Side-chain replacements in a nanobody against a C_GCAxxG_C_C family protein

The nanobody covered a largely helical surface of its target, a C_GCAxxG_C_C family protein from a Spirochaetales bacterium. On one side lay a helix near the amino terminus, presenting histidine, arginine and alanine. On the other lay an acidic helix near the carboxyl terminus and the partly hydrophobic loop leading into it. All structures and effects on binding described here came from a model's predictions, and none was measured.

Target sequence: MTDTYIQRVHALRAKKYNCAQAVACTFSEEAGLEEELLFQIMEGFGGGMGGHEATCGALSGAVAIISMLTSKGRIEANTKALTYERVSSLAKGFKEKARSLVCREILGEDDGKILLGCEDCIDEAVILVSEFLAGLKK

Starting nanobody: EVQLVESGGGLVQAGGSLRLSCVASGIIHEDDSLAWYRQPPGNERDWVATISKLRIFYADSVKGRFTVSRDNAKNTLYLQMNSLEPEDTATYYCWDYDREIWGQGTLVTVSS

A model of the two together, with the target as the first chain:
């Protein structure tokens, strides 16, 4: 299953989907969302929200998918705490590889020291979501 | 402007081997991610292999037969293709994920 998702994300990147779009759209079927809708929603999260100043777009794409698979879409379902727990765990796993969550820090724009390449961030985000999906058995 | 140029394609019999090269006109860093794709005649471009700092991935159809590697000192990406089959016939392209550029392609023809 991870190999399938890796093939999907690489195909999307070759079509020039940004990091957030590529990660999220890889899982559009699993999340029950139209790819075009995810493409539109995630476009603004690419490039660390456009200026490298904020969260890595690959991580943002993964968070969107975890949220869709966890949230029930209404306040009375009370899924916020579970969503935060799952997203926090995802972010921790990502940080173990990328050493930061912030786009420009990962890319080394402040000090010239690249922590992890963008495609590696994308692949790690996809792997983490794949592992999450595998772990959803009860 | 960085450009990618593939070479090493040609005609080979089934069971044979070829080594493709993709030379970048600019510097390839170890943190860059590069890939090989192929386009069989009359078909869409298919992913073959990706090499990045952390990981190397292969399409199922080429695992065990193809090896991607790179020589950053020469700004060159390689694809070693062994045990070639007629279905490997395609134009092979290199792709730079970071710069979002394609090479111009090199044709590989595998005869039965």
């Amino acid at each position: 299953m991870t190999d399938t998702y890796i093939q999907r994300v690489h195909a999307l990147r070759a079509k020039k989907y940004n990091c957030a779009q590529a990660v999220a759209c890889t899982f559009s079927e699993e999340a029950g969302l139209e790819e075009e809708l995810l493409f539109q929603i995630m476009e603004g999260f690419g490039g660390g929200m456009g200026g490298h100043e904020a969260t890595c777009g690959a991580l943002s794409g993964a968070v969107a998918i975890i949220s869709m698979l966890t949230s029930k879409g209404r306040i009375e379902a009370n899924t916020k705490a579970l969503t935060y727990e799952r997203v926090s765990s995802l972010a921790k796993g990502f940080k173990e590889k990328a050493r930061s969550l912030v786009c420009r820090e990962i890319l080394g724009e402040d000090d010239g020291k690249i922590l992890l390449g963008c495609e590696d961030c994308i692949d790690e985000a996809v792997i983490l979501v794949s592992e999450f999906l595998a772990g959803l058995k009860k | 402007e960085v450009q990618l140029v593939e070479s090493g394609g040609g005609l080979v019999q089934a069971g044979g081997s070829l080594r493709l090269s993709c030379v970048a006109s600019g510097i390839i860093h170890e943190d860059d991610s590069l890939a090989w794709y192929r386009q069989p005649p009359g078909n869409e471009r298919d992913w073959v292999a990706t090499i990045s700092k952390l990981r190397i991935f292969y399409a199922d159809s080429v695992k065990g037969r193809f090896t991607v590697s790179r020589d950053n000192a020469k700004n060159t990406l390689y694809l070693q293709m062994n045990s070639l089959e007629p279905e490997d016939t395609a134009t092979y392209y290199c792709w730079d994920y970071d710069r979002e550029i394609w090479g111009q392609g090199t044709l590989v023809t595998v005869s039965s």

Residues were numbered sequentially along each chain, not by an antibody scheme. At the start, the binder's CDR1 loop touched target Ile114 and Glu119, CDR2 ran along the acidic helix and reached target His10, and CDR3 met target Arg13, Ala14 and Lys16. Each step made several replacements in the best design so far.

1. Lys53Ala, Phe57Leu and Tyr97Phe together lowered predicted affinity. Binder Lys53 had bonded to target Asp120 through its backbone, while binder Phe57 lay against target Ile6, His10 and Asp123, and binder Tyr97 against target His10, Arg13 and Glu119. The variant could not be placed reliably. Losing an aromatic ring at 57 or a hydroxyl at 97 may have loosened the fit, but the effects could not be separated.

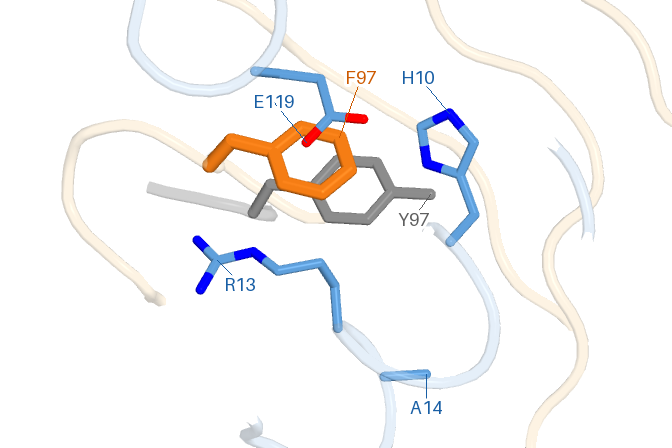
Tyr97Phe is shown with the old side chain in gray, the new one in orange, and target His10, Arg13, Ala14 and Glu119 in blue. Here and below, any dashes link polar atoms that lie close in one sampled model; the text goes by what most predictions agree on, which may be fewer bonds.

2. The pair Arg55Ala and Trp95Phe was expected to hurt binding. In CDR2, Arg55 had formed a salt bridge with target Glu124 and rested on target Ile127, although it also lay near the like charge of target Lys97. In CDR3, Trp95 had covered target Ala14 and Lys16. No dependable complex emerged, but both smaller side chains would plausibly bury less surface, and alanine cannot pair with glutamate.

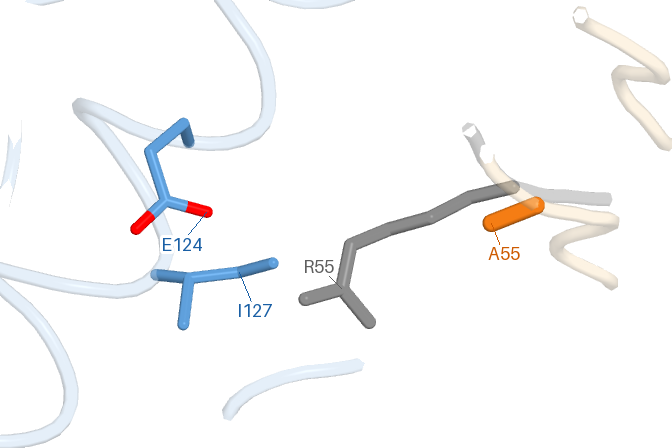
Arg55Ala is shown beside target Glu124 and Ile127.

3. With Trp95Ile and Asp98Trp, both in CDR3, predicted affinity was far lower. Isoleucine removed the broad ring that had lain over target Ala14 and Lys16, while tryptophan added bulk where aspartate had only grazed target Cys118. Lost packing or new crowding could have been responsible, though the variant's position was too uncertain to tell.

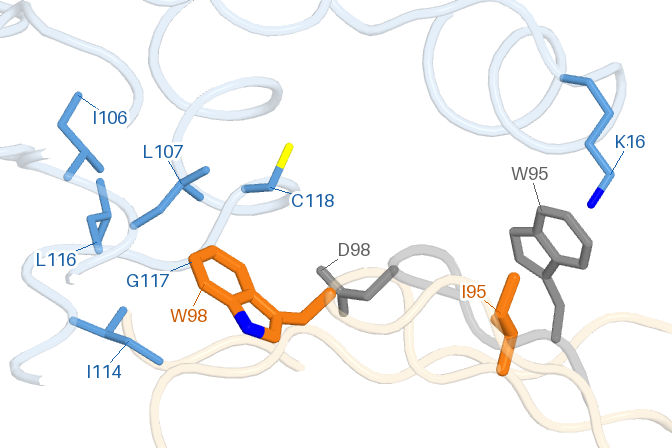
Trp95Ile and Asp98Trp appear with target residues including Lys16, Ile114, Leu116 and Cys118.

4. Lys53Asn with Leu54Arg was predicted to be deleterious. Both CDR2 positions had made backbone hydrogen bonds to target Asp120, and the leucine had nestled among target Leu116, Asp120 and Glu124. Arginine might seem suited to these acids, but the site may have favored compact hydrophobic packing. The new contacts remained unresolved.

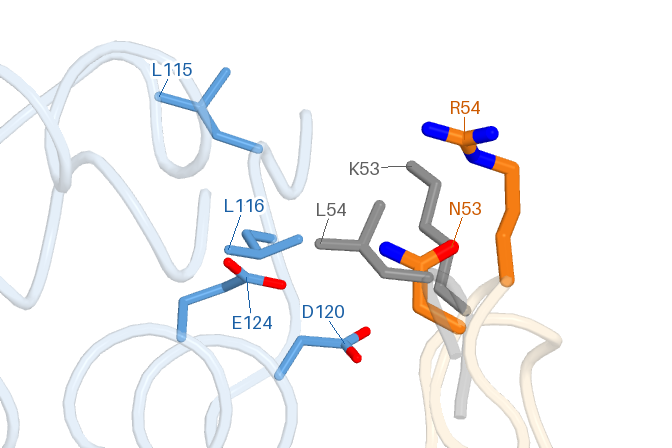
Lys53Asn and Leu54Arg are laid onto the earlier pose, near target Leu115, Leu116, Asp120 and Glu124.

5. Thr50Ile, Arg55Leu and Tyr97Phe made the nanobody much less likely to bind, by the model. In CDR2, Thr50 had both touched and hydrogen-bonded to target His10. Isoleucine lacks its hydroxyl, leucine cannot form the salt bridge to target Glu124, and phenylalanine is less polar beside target Arg13 and Glu119. With no reliable structure, the loss of polar partners was only a plausible explanation.

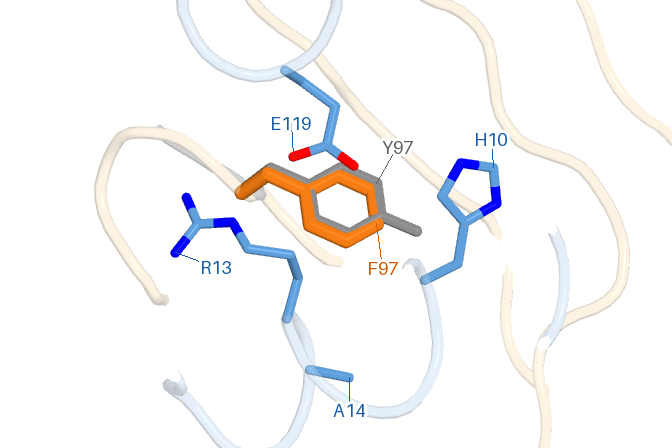
Tyr97Phe is superimposed on the earlier pose, with target His10, Arg13, Ala14 and Glu119.

6. Predicted affinity fell with Lys53Pro and Tyr97Phe. Proline restricts the backbone and has no amide hydrogen, so it may have disrupted the bond from binder position 53 to target Asp120, although the model settled on no clear arrangement. Tyr97Phe, beside target Arg13, was never tried alone, and its own cost stayed unknown.

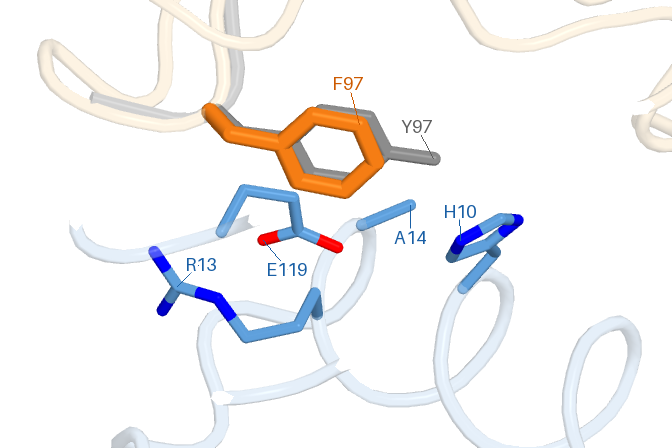
Tyr97Phe is drawn on the earlier pose among target His10, Arg13, Ala14 and Glu119.

7. His29Ser, Lys53Ala and Phe57Leu were together expected to hurt. His29 in CDR1 had made no consistent contact, and alanine could in principle keep the backbone bond to target Asp120. This pointed tentatively to binder position 57, where leucine may have spanned target Ile6, His10 and Asp123 less well than a flat ring. No trustworthy pose was available to check this.

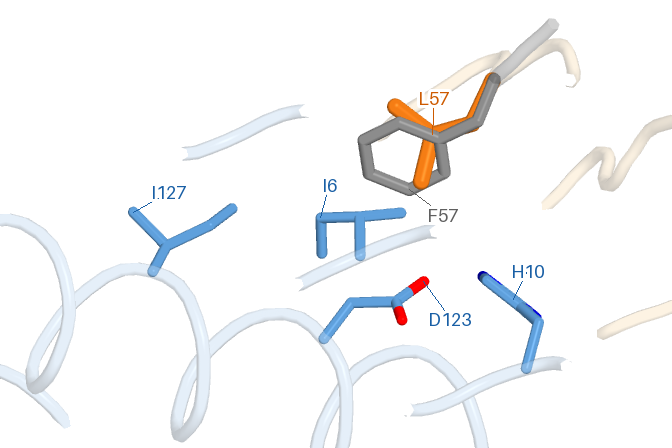
Phe57Leu is shown with target Ile6, His10, Asp123 and Ile127.

8. The combination of Ala59Ser and Glu100Asp gave lower predicted affinity. Ala59 in CDR2 had no lasting contact, whereas Glu100 in CDR3 had formed a salt bridge with target Arg13 and leaned on target Lys16. Aspartate keeps the charge but is one carbon shorter, so reach may have mattered, though the new geometry was uncertain.

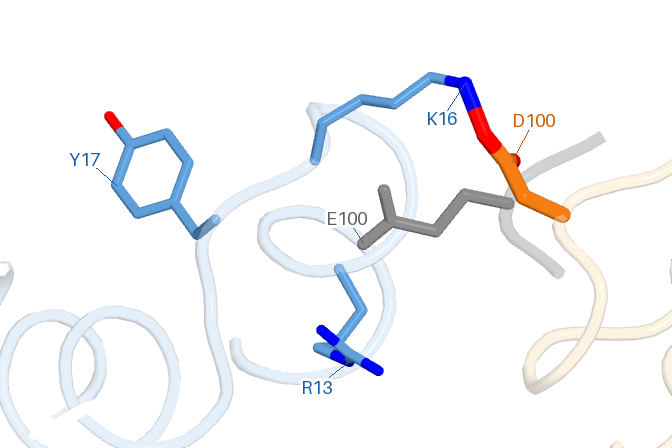
Glu100Asp appears beside target Arg13, Lys16 and Tyr17.

9. Asp31Pro, Arg55Leu and Glu100Asn were predicted to be strongly deleterious as a set. Asp31 in CDR1 had touched target Ile114, and the other two residues had supplied the charged partners of target Glu124 and Arg13. The model could not position the variant with confidence, but giving up a salt bridge on each side of the site probably contributed.

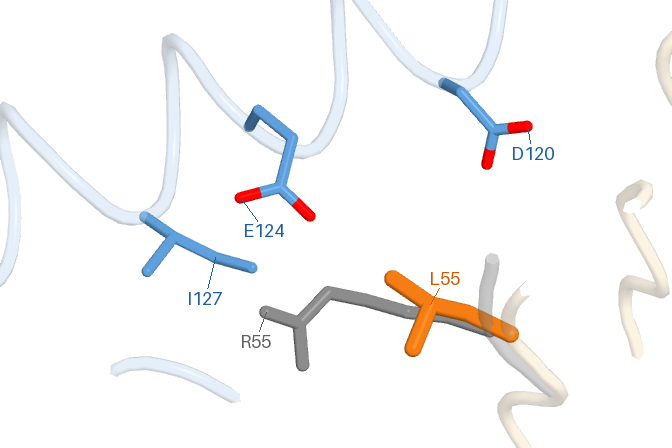
Arg55Leu is overlaid on the earlier pose, near target Asp120, Glu124 and Ile127.

10. Asp31Ser and Lys53Arg raised predicted affinity. The serine still touched target Ile114, while the arginine kept the backbone bond to target Asp120 and added a hydrogen bond to the backbone of target Leu115. Nearby, binder Arg55 gained packing against target Glu124, and binder Ser52 lost its bond to target Asp120. Either the added bond or the removal of negative charge near an acidic surface may have helped. Both replacements were carried forward.

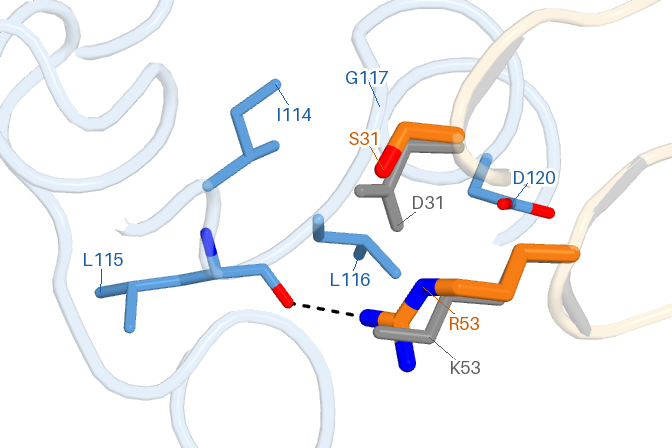
Asp31Ser and Lys53Arg are shown with target Ile114, Leu115, Leu116, Gly117 and Asp120.

11. His29Ser and Arg53Lys left the design less likely to bind, by the model. Binder position 29 lost its faint contact with target Ile114, and lysine kept the bond to target Asp120 but not that to target Leu115. The neighboring contact changes at binder Ser52 and Arg55 also reversed. This suggested that arginine had been useful, although the loss of histidine could have contributed too.

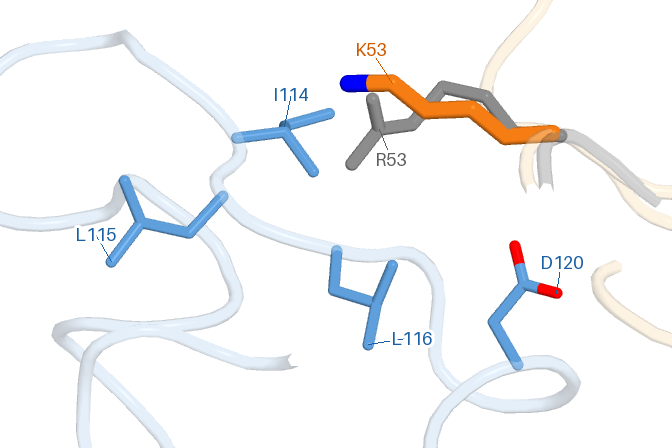
Arg53Lys appears with target Ile114, Leu115, Leu116 and Asp120.

12. Predicted affinity dropped sharply with Ser31Asp, Arg53Pro and Phe57Leu. These replacements restored a charge beside target Ile114, put proline where arginine had bonded to target Leu115 and Asp120, and removed the ring against target Ile6 and His10. No convincing complex was obtained, and any of the three could have been costly.

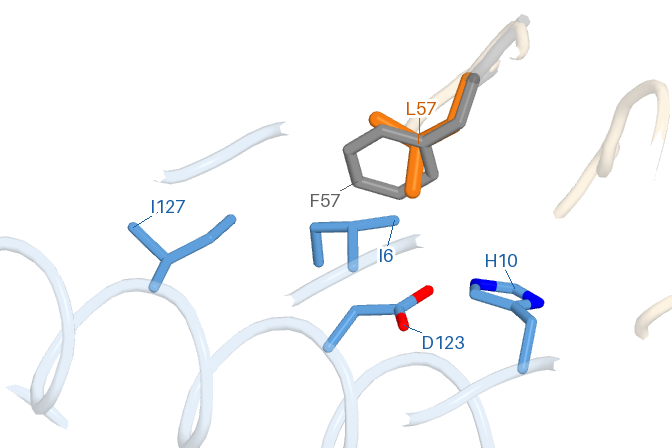
Phe57Leu is drawn among target Ile6, His10, Asp123 and Ile127.

13. Ser31Tyr, Arg53Lys and Asp98His were together predicted to be beneficial. Where serine had met only target Ile114, tyrosine extended across target Ile114, Leu116 and Gly117. Binder position 98 had no stable contact before or after. Lysine gave up the bond to target Leu115, and packing was lost between binder Arg55 and target Glu124 and between binder Tyr97 and target His10. An aromatic ring over the hydrophobic loop was thus the likeliest source of the gain, although it was not tested alone. This variant became the best design so far.

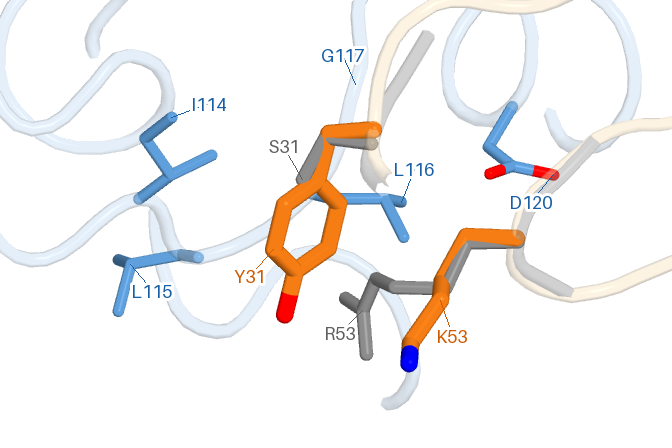
Ser31Tyr and Arg53Lys are shown with target Ile114, Leu115, Leu116, Gly117 and Asp120.

14. Thr50Trp, Leu54Arg and Glu100Trp were expected to hurt greatly. The threonine had bonded to target His10, the leucine had rested on target Leu116, and the glutamate had paired with target Arg13 and made a backbone hydrogen bond to target Lys16. The larger side chains may have crowded these sites while removing polar partners, but their contacts could not be established.

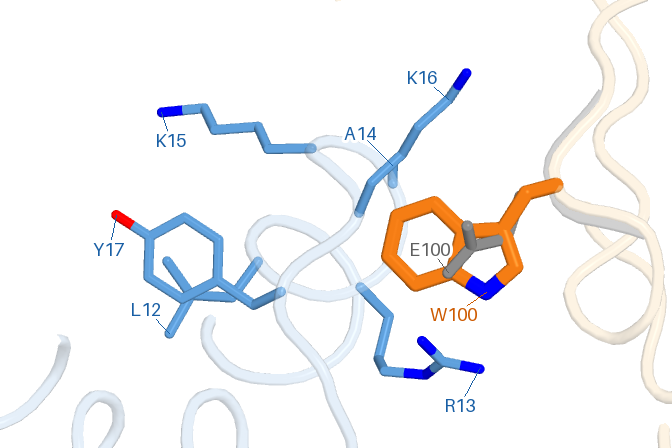
Glu100Trp is laid onto the earlier pose, beside the target stretch from Leu12 to Tyr17.

15. With Thr50Ser, Lys53Leu and Tyr97Asn, the nanobody was far less likely to bind, by the model. Serine lost the hydrogen bond to target His10 and only brushed it, while leucine preserved the backbone bond to target Asp120. Asparagine added hydrogen bonds to target Arg13 and Glu119 but no longer packed against that arginine. Binder Ser52 regained its bond to target Asp120, and binder Tyr31 lost contact with target Leu116 and Gly117. The new hydrogen bonds apparently did not compensate for the lost packing.

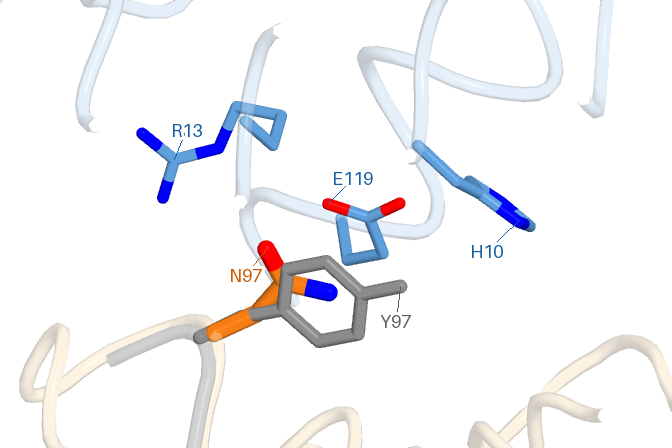
Tyr97Asn appears with target His10, Arg13 and Glu119.

16. Thr50His and Ser52Val gave much lower predicted affinity. Histidine put a bulky ring where threonine had fitted against target His10, and valine put a nonpolar branch where serine had skimmed target Glu119, Asp120 and Asp123. The binding geometry was undetermined, so crowding and a poor match to these acids remained inferences.

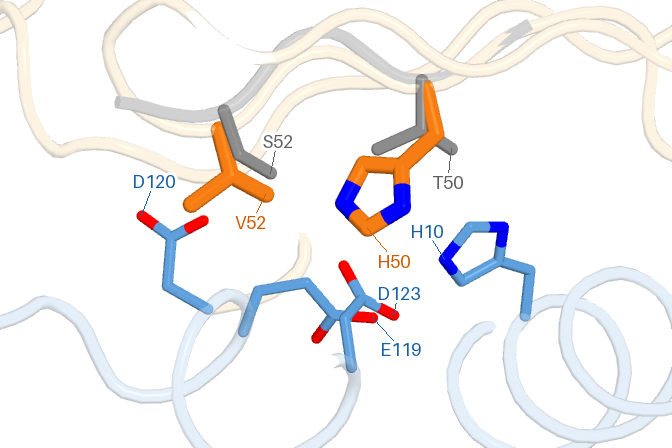
Thr50His and Ser52Val are superimposed on the earlier pose, with target His10, Glu119, Asp120 and Asp123.

The best design overall came from step 13 and differed from the start by Asp31Tyr and Asp98His. Its predicted affinity was far higher than that of the starting nanobody, and its interface was modelled with moderate confidence.

Final nanobody: EVQLVESGGGLVQAGGSLRLSCVASGIIHEYDSLAWYRQPPGNERDWVATISKLRIFYADSVKGRFTVSRDNAKNTLYLQMNSLEPEDTATYYCWDYHREIWGQGTLVTVSS

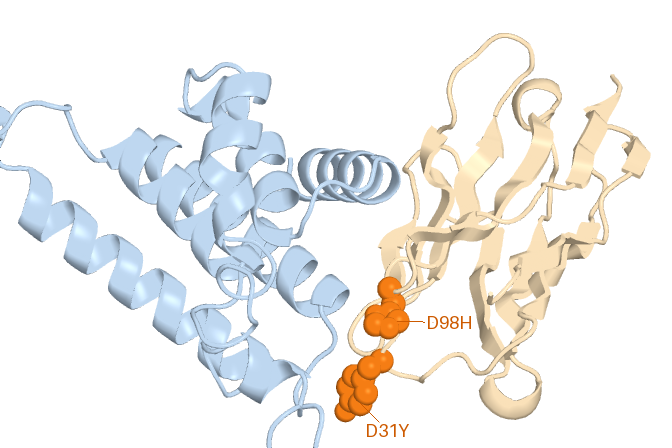
The final complex is shown with the target in pale blue, the binder in pale orange, and binder Tyr31 and His98 as orange spheres.

Taken together, the predictions favored broad packing supported by well-placed charges. The preferred binder had an aromatic residue at 31 over target Ile114, Leu116 and Gly117, leucine at 54 beside that loop, and a small polar threonine at 50 with an aromatic ring at 57 against target His10. Large aromatics at 95 and 97 covered target Arg13, Ala14 and Lys16, while arginine at 55 and glutamate at 100 paired with target Glu124 and Arg13, respectively. The binder's framework residues Tyr37, Trp47, Lys63 and Trp102 also made contacts but were never varied. Position 53 accommodated lysine or arginine, each with a backbone bond to target Asp120.

The predictions argued against shrinking the aromatics, removing or shortening the salt-bridging side chains, replacing binder Thr50 or Leu54, introducing proline at 31 or 53, and trading packing for hydrogen bonds. Because every step combined replacements, these preferences were better supported as a pattern than at any single position.